The binder covered a surface of the target, a bacterial FHA domain-containing protein, that consisted mostly of loops, with a short stretch of strand. Glycines, serines and an asparagine made up much of it, alongside a tyrosine, several leucines, a proline and charges of both signs. All the complexes here were computer models, and every binding outcome was predicted from them rather than measured.

Target sequence: MSNEPRLPTLVNQATGERYVLNDPSIKMGRADDNQVILPDDGYASASHARIFWDNGIWWIEDLGSSNGTSVNDQLLTKPHQLAPLDVIKVGRTFFRIE

Starting design, a 93-residue minibinder: GLSLEEALDLFEDRLEENGIDALQEEREQYEADSPEWRAVNERIASIFQAVFSQMGPYFSSEEEIYAFRNRAREEMVYFDDENGRSRGHRRRR

Backbone model:
Amino acid sequence: MSNEPRLPTLVNQATGERYVLNDPSIKMGRADDNQVILPDDGYASASHARIFWDNGIWWIEDLGSSNGTSVNDQLLTKPHQLAPLDVIKVGRTFFRIE
Amino acid sequence: GLSLEEALDLFEDRLEENGIDALQEEREQYEADSPEWRAVNERIASIFQAVFSQMGPYFSSEEEIYAFRNRAREEMVYFDDENGRSRGHRRRR
């Protein structure tokens, strides 16, 4: 009966704030039109990165941010397939996928 | 499309057209991480992102776009973490 996969959760590592990935497109950035808003991160772009569901997989892509987006300390060179415990850096804020 | 080097040259020209050098000079007048410093950084970041967006159509693949962006970030460093400081600089041909 309960074979539904759990939705991934982003966890802000500094504040502990949690964001359930309950939409097929989750934008991250400083602007207030993002789903994950980082208003005090001067190193984050207004539209910085996007986490999205495609073809059965969760991905992250950089949206042309000024500082880039990193996963596990590697600057993205293409959209990246997310895995549990991946650590994402947007600006100077770190998130973990659970 | 543009070669990587042609794209970097055009990117630098577009940044100069948007007054990036003056903003970088203005930023140096403020104490690091002050509100004024952060405000100028936001203006610089907005210019970068706008010019990155303008240049997307010159590329035929996401790998080319990312390679261009990462190369531009490496060569024109205008943002530092709070422990490191770099002056912005442009690649010389």
């Amino acid at each position: 009966m309960s074979n539904e996969p759990r939705l991934p959760t982003l966890v802000n590592q500094a504040t502990g704030e949690r964001y359930v990935l309950n939409d097929p497109s989750i934008k991250m950035g400083r602007a207030d039109d993002n789903q994950v808003i980082l208003p005090d991160d001067g190193y984050a772009s207004a539209s910085h990165a996007r986490i999205f569901w495609d073809n059965g997989i969760w991905w992250i892509e950089d949206l042309g941010s000024s500082n880039g987006t990193s996963v596990n300390d590697q600057l993205l060179t293409k959209p990246h397939q997310l895995a549990p415990l991946d650590v994402i850096k947007v600006g100077r804020t770190f998130f973990r996928i659970e | 499309g543009l070669s990587l080097e042609e794209a970097l040259d055009l990117f630098e020209d577009r940044l100069e057209e948007n007054g990036i050098d003056a903003l970088q000079e203005e930023r140096e007048q403020y104490e690091a991480d002050s509100p004024e410093w952060r405000a100028v950084n936001e203006r610089i970041a907005s210019i970068f992102q706008a010019v990155f967006s303008q240049m997307g159509p010159y590329f035929s693949s996401e790998e080319e776009i990312y390679a261009f962006r990462n190369r531009a970030r490496e060569e024109m460093v205008y943002f530092d973490d709070e422990n490191g400081r770099s002056r912005g600089h442009r690649r010389r041909r």

Each mutant carried one swap in the binder and was compared with the running best, initially the starting design.

## Mutant 1: Y66K

Y66K, in the binder's fourth helix, weakened predicted binding. It traded an aromatic ring for a flexible, positively charged chain. Neither the start nor the mutant could be placed reliably on the target, so contacts could not explain the difference.

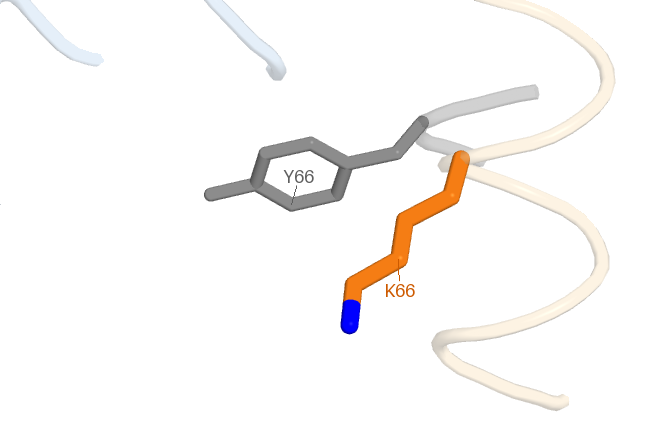
Y66K, with the old binder laid onto the new pose, the old side chain gray and the new one orange; target residues, blue in close-ups, were too distant to draw. These views use one predicted model apiece and draw its polar contacts as dashes; the text follows the consensus of the predictions, so the two can differ.

## Mutant 2: Q49Y

Predicted binding was weaker with Q49Y, in the third helix. A bulky ring replaced a slender polar amide, but the binder's position was uncertain with either residue and the cause remained open.

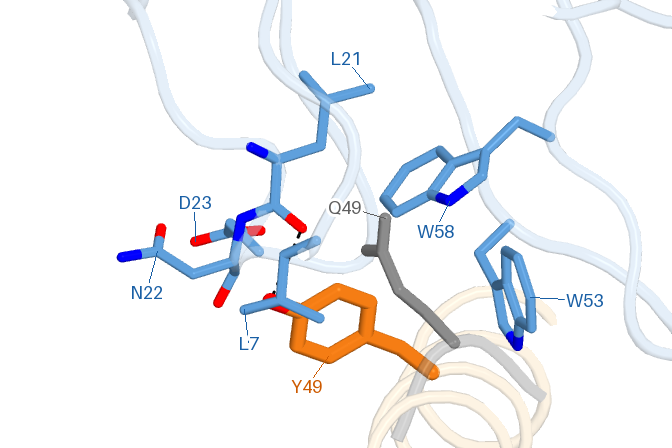
Q49Y, with the old binder laid onto the new pose, and target L7, L21, N22, D23, W53 and W58.

## Mutant 3: Y66E

Y66E also gave weaker predicted binding, again without a trustworthy pose. Since both charges fared worse than tyrosine here, losing the ring was a likelier cause than the sign of the charge. The start remained the running best.

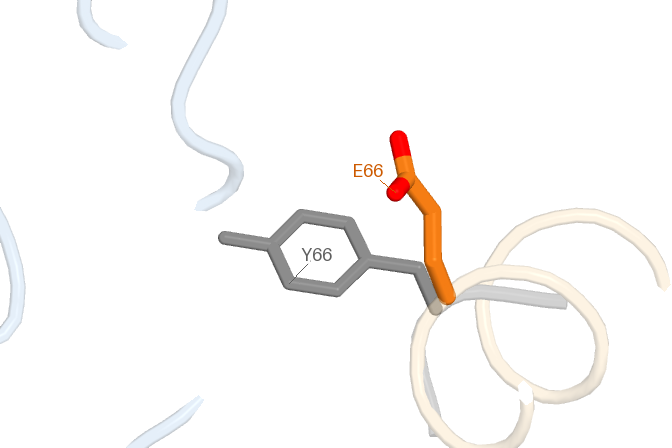
Y66E, with the old binder laid onto the new pose and no target residue near enough to draw.

## Mutant 4: D80V

With D80V, in the loop after the fourth helix, predicted binding became much stronger. The binder now took a well-defined position, in which V80 grazed target Y43 and N67. A small nonpolar group plausibly suited the neighborhood of the tyrosine ring better than a carboxylate, which is costly to remove from water, though such light contact hardly explained the size of the gain. This mutant became the running best.

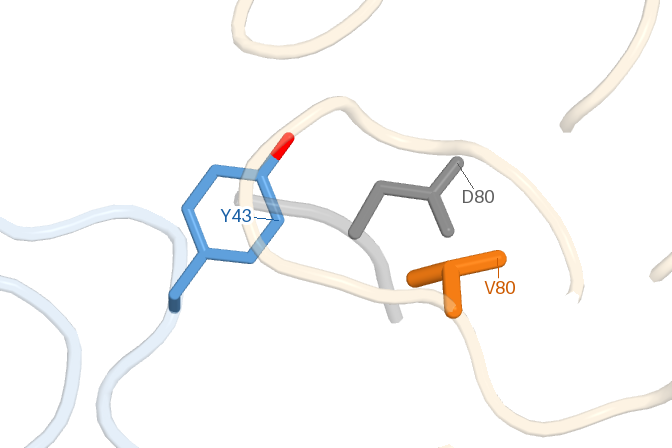
D80V and target Y43, with the old binder laid onto the new pose.

## Mutant 5: F52N

F52N, in the third helix, made predicted binding far weaker. Binder F52 had rested against target G64, and with asparagine the pose became uncertain. Glycine leaves its backbone open to a flat ring, and a short polar amide probably could not cover it in the same way.

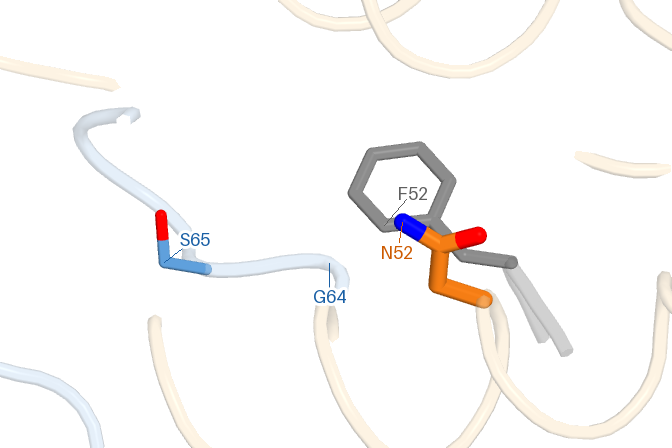
F52N with target G64 and S65.

## Mutant 6: R38L

R38L, also in the third helix, strengthened predicted binding. Arginine had hydrogen-bonded to the backbone of target D40 and lain against target G42, whereas leucine kept only the G42 contact. Elsewhere, target Y43 gained a hydrogen bond from binder D33 and lost one with the backbone of binder E82. A compact nonpolar cover may have been enough for the glycine, although the rearrangement could also have contributed. L38 was carried forward with V80.

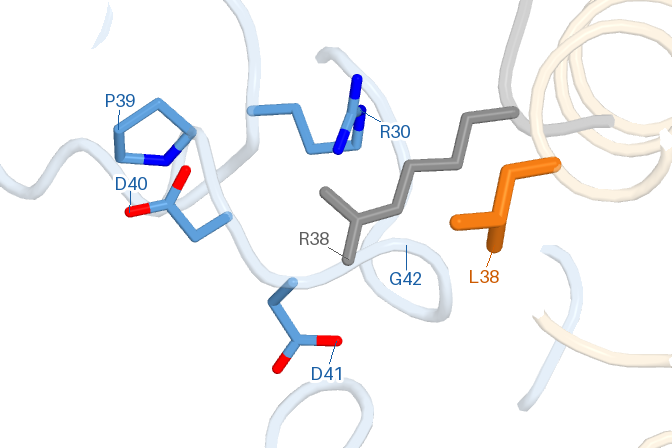
R38L with target R30, P39, D40, D41 and G42.

## Mutant 7: V80D

Predicted binding was far weaker after the reversal V80D. Aspartate still brushed target Y43 but no longer reached N67. Binder D33 lost both its hydrogen bond and its packing with Y43, and the backbone of binder E82 lost a hydrogen bond to target R92. Valine thus seemed to support contacts beyond its own, and it was kept.

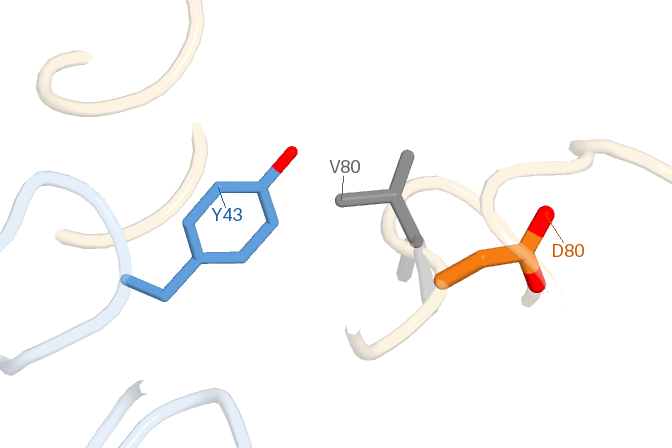
V80D with target Y43.

## Mutant 8: R69Q

R69Q, in the fourth helix, left predicted binding about the same. Arginine had formed a salt bridge with target D62, hydrogen-bonded to its backbone and leaned on target G64, while glutamine only skimmed those residues. The contacts did not explain why this loss cost so little. The running best retained R69.

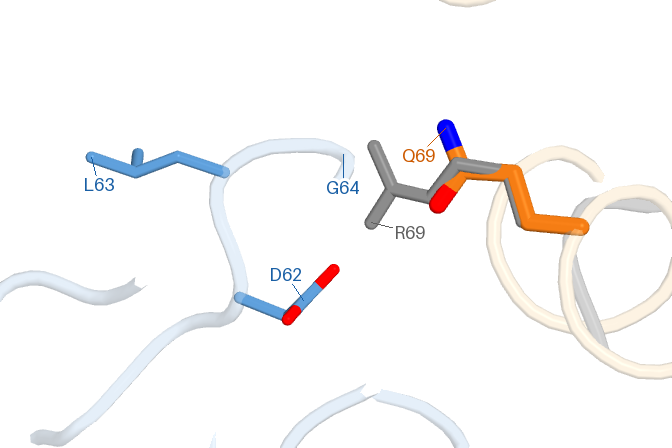
R69Q with target D62, L63 and G64.

## Mutant 9: R87G

R87G, in the binder's C-terminal loop, led to much weaker predicted binding. Arginine had made only glancing contact with target N67, yet the glycine mutant had no reliable placement. That contact was too slight to account for the drop; added backbone flexibility or the lost positive charge may have mattered.

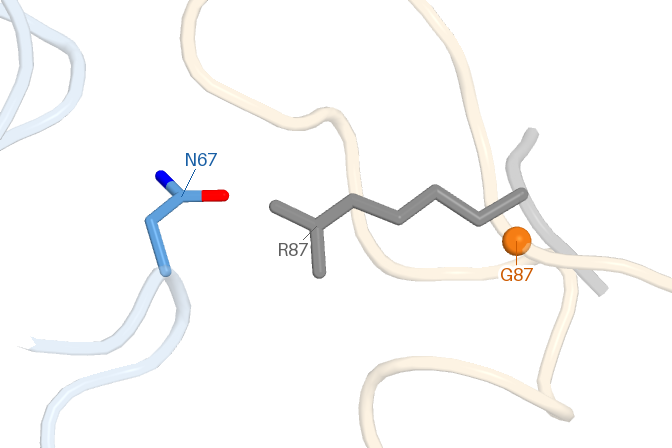
R87G with target N67.

## Mutant 10: F48I

Stronger predicted binding followed F48I, in the third helix. Phenylalanine had pressed against target S66, which the smaller isoleucine scarcely reached, and binder V80 now sat firmly against target Y43. Less bulk beside the serine may have let the binder settle more closely elsewhere. I48 joined L38 and V80 in the running best.

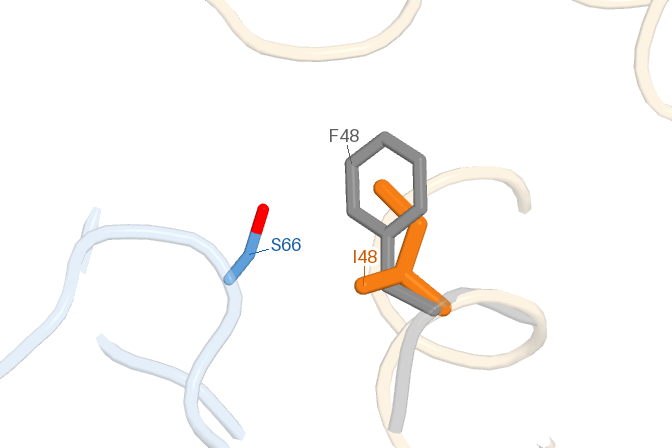
F48I with target S66.

## Mutant 11: R69Q

Repeated with I48 in place, R69Q made no appreciable difference to predicted binding. The salt bridge and backbone hydrogen bond to target D62, and the packing against G64, again gave way to faint contact. Binder R73 also paired with D62 in the running best, which may have made R69 dispensable. The swap was not carried forward.

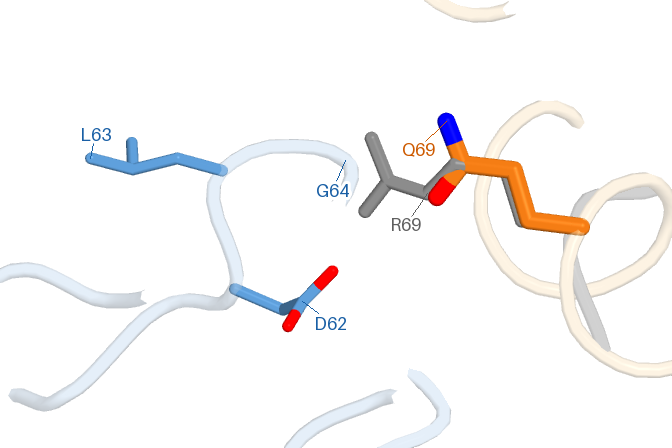
R69Q with target residues D62, L63 and G64.

## Mutant 12: F79H

F79H, in the loop after the fourth helix, sharply weakened predicted binding. Histidine preserved phenylalanine's packing against target S66 and added hydrogen bonds to the S66 backbone and to target N67. Binder E63 also gained a salt bridge with target K78, and binder E82 a contact with target K89. However, binder D33 and V80 both stopped packing against target Y43. The new interactions apparently did not repay that loss, or the cost of burying a more polar ring.

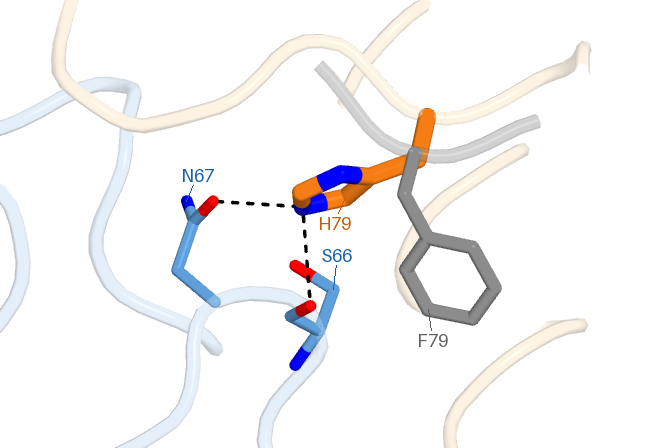
F79H with target S66 and N67.

## Mutant 13: F52H

The F52H mutant was predicted to bind far more weakly. Where phenylalanine had covered target G64, histidine left the binder without a dependable pose. Together with F52N, this suggested that a flat side chain was insufficient and that the site favored a larger, nonpolar ring.

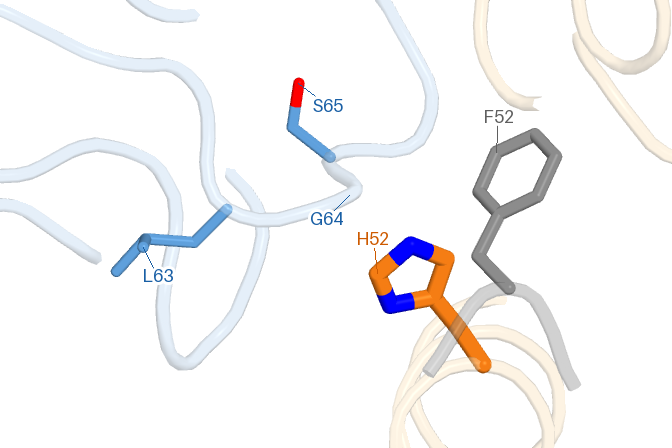
F52H with target L63, G64 and S65.

## Mutant 14: F52Y

With F52Y, predicted binding was weaker. Tyrosine lay against target G64 as phenylalanine had, consistent with a milder penalty than for asparagine or histidine. The contacts showed no cause for the drop, though the added hydroxyl may have been awkward to accommodate. F52 stayed.

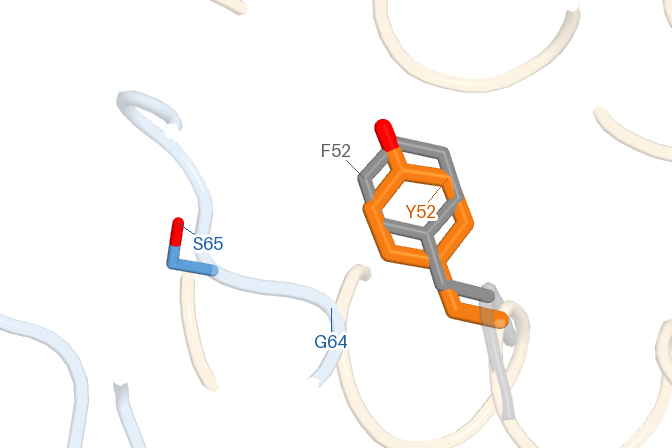
F52Y with target G64 and S65.

## Mutant 15: D81W

Predicted binding became much weaker with D81W, in the C-terminal loop. Aspartate had been in marginal contact with target Y43, and the tryptophan mutant could not be positioned with confidence. The large ring may have crowded the loop, or the aspartate may have helped to shape it.

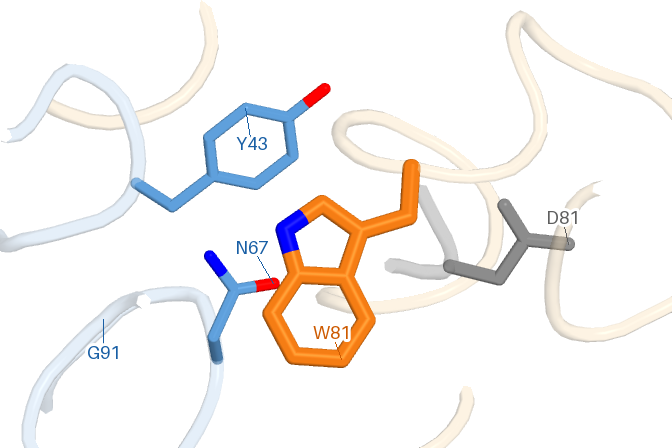
D81W, laid onto the earlier design's pose, with target Y43, N67 and G91.

## Mutant 16: V80L

V80L produced far weaker predicted binding. Leucine, like valine, sat against target Y43. Binder N41 gained a hydrogen bond to the backbone of target G42, and binder F52 a contact with target S65. But binder D33 lost its hydrogen bond and packing with Y43, and binder Q49 lost its hydrogen bond to the backbone of target G64. The longer side chain probably shifted the interface. Taken with the aspartate result, this implied that position 80 depended on both compact shape and nonpolar character.

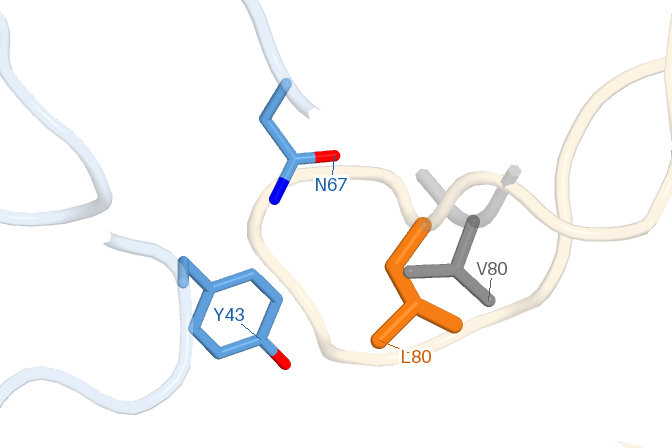
V80L with target Y43 and N67.

## Mutant 17: Y66Q

Y66Q greatly weakened predicted binding. In the running best, binder Y66 hydrogen-bonded to the backbone of target D62 and nestled among target D62, L76, T77, K78 and P79. With glutamine, no reliable pose remained. Glutamine, lysine and glutamate all lacked the broad ring that appeared to fill this site, and all had fared worse than tyrosine.

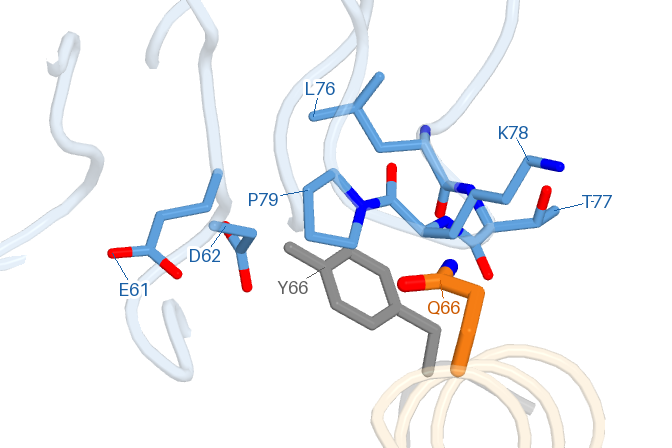
Y66Q, laid onto the earlier design's pose, with target E61, D62, L76, T77, K78 and P79.

## Mutant 18: R73K

For R73K, in the fourth helix, predicted binding was much weaker. Arginine had made a salt bridge with target D62, hydrogen-bonded to the backbones of target S65 and S66, and lain along target N67 and G68. Lysine kept the charge, but the binder's placement became doubtful. The site probably depended on arginine's flat guanidinium group, which can bridge several acceptors in a way that lysine's amine could not reproduce.

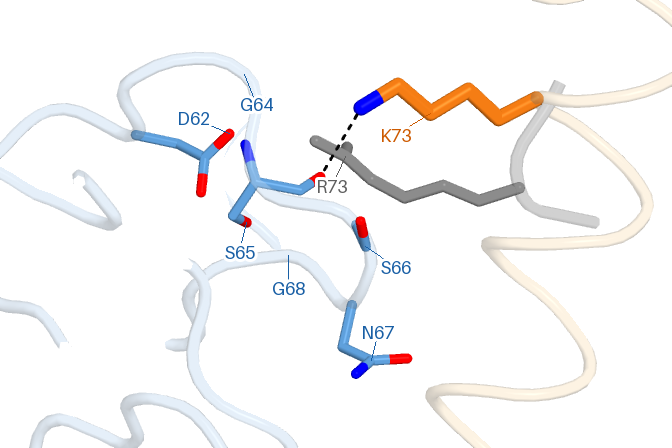
R73K with target D62, G64, S65, S66, N67 and G68.

## The overall best

The best design was R38L+F48I+D80V, reached in mutant 10. Its predicted binding was far stronger than that of the start, and its interface was modeled with confidence.

Final sequence: GLSLEEALDLFEDRLEENGIDALQEEREQYEADSPEWLAVNERIASIIQAVFSQMGPYFSSEEEIYAFRNRAREEMVYFVDENGRSRGHRRRR

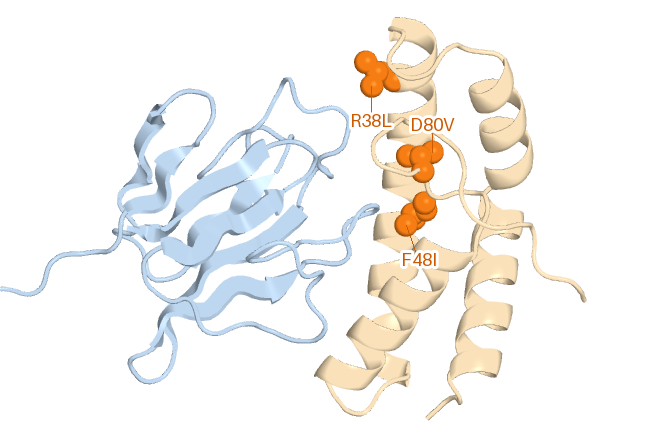
The whole final complex, with the target pale blue, the binder pale orange and the side chains that differ from the start as orange spheres.

## What the target wanted

The predictions favored an interface carried by the binder's third and fourth helices and the following loop. On the helices, they called for tyrosine at 66 against target D62 and L76 to P79, arginine at 73 linking target D62 to the S65 and S66 backbone, and phenylalanine at 52 over target G64. In the loop, they preferred a nonpolar ring at 79 against target S66 and a compact valine at 80 against target Y43. Binder D33 also held Y43, and binder Q49 hydrogen-bonded to the target backbone at S47, L63 and G64. Aliphatic residues did better than the originals at binder positions 38 and 48, while 69 tolerated either arginine or glutamine.

The predictions argued against more polar side chains at binder positions 52 and 79, loss of the ring at 66, lysine at 73, aspartate or leucine at 80, bulky aromatics at 49 and 81, and glycine at 87. They did not reward extra hydrogen bonds or salt bridges that came at the expense of the contacts around target Y43.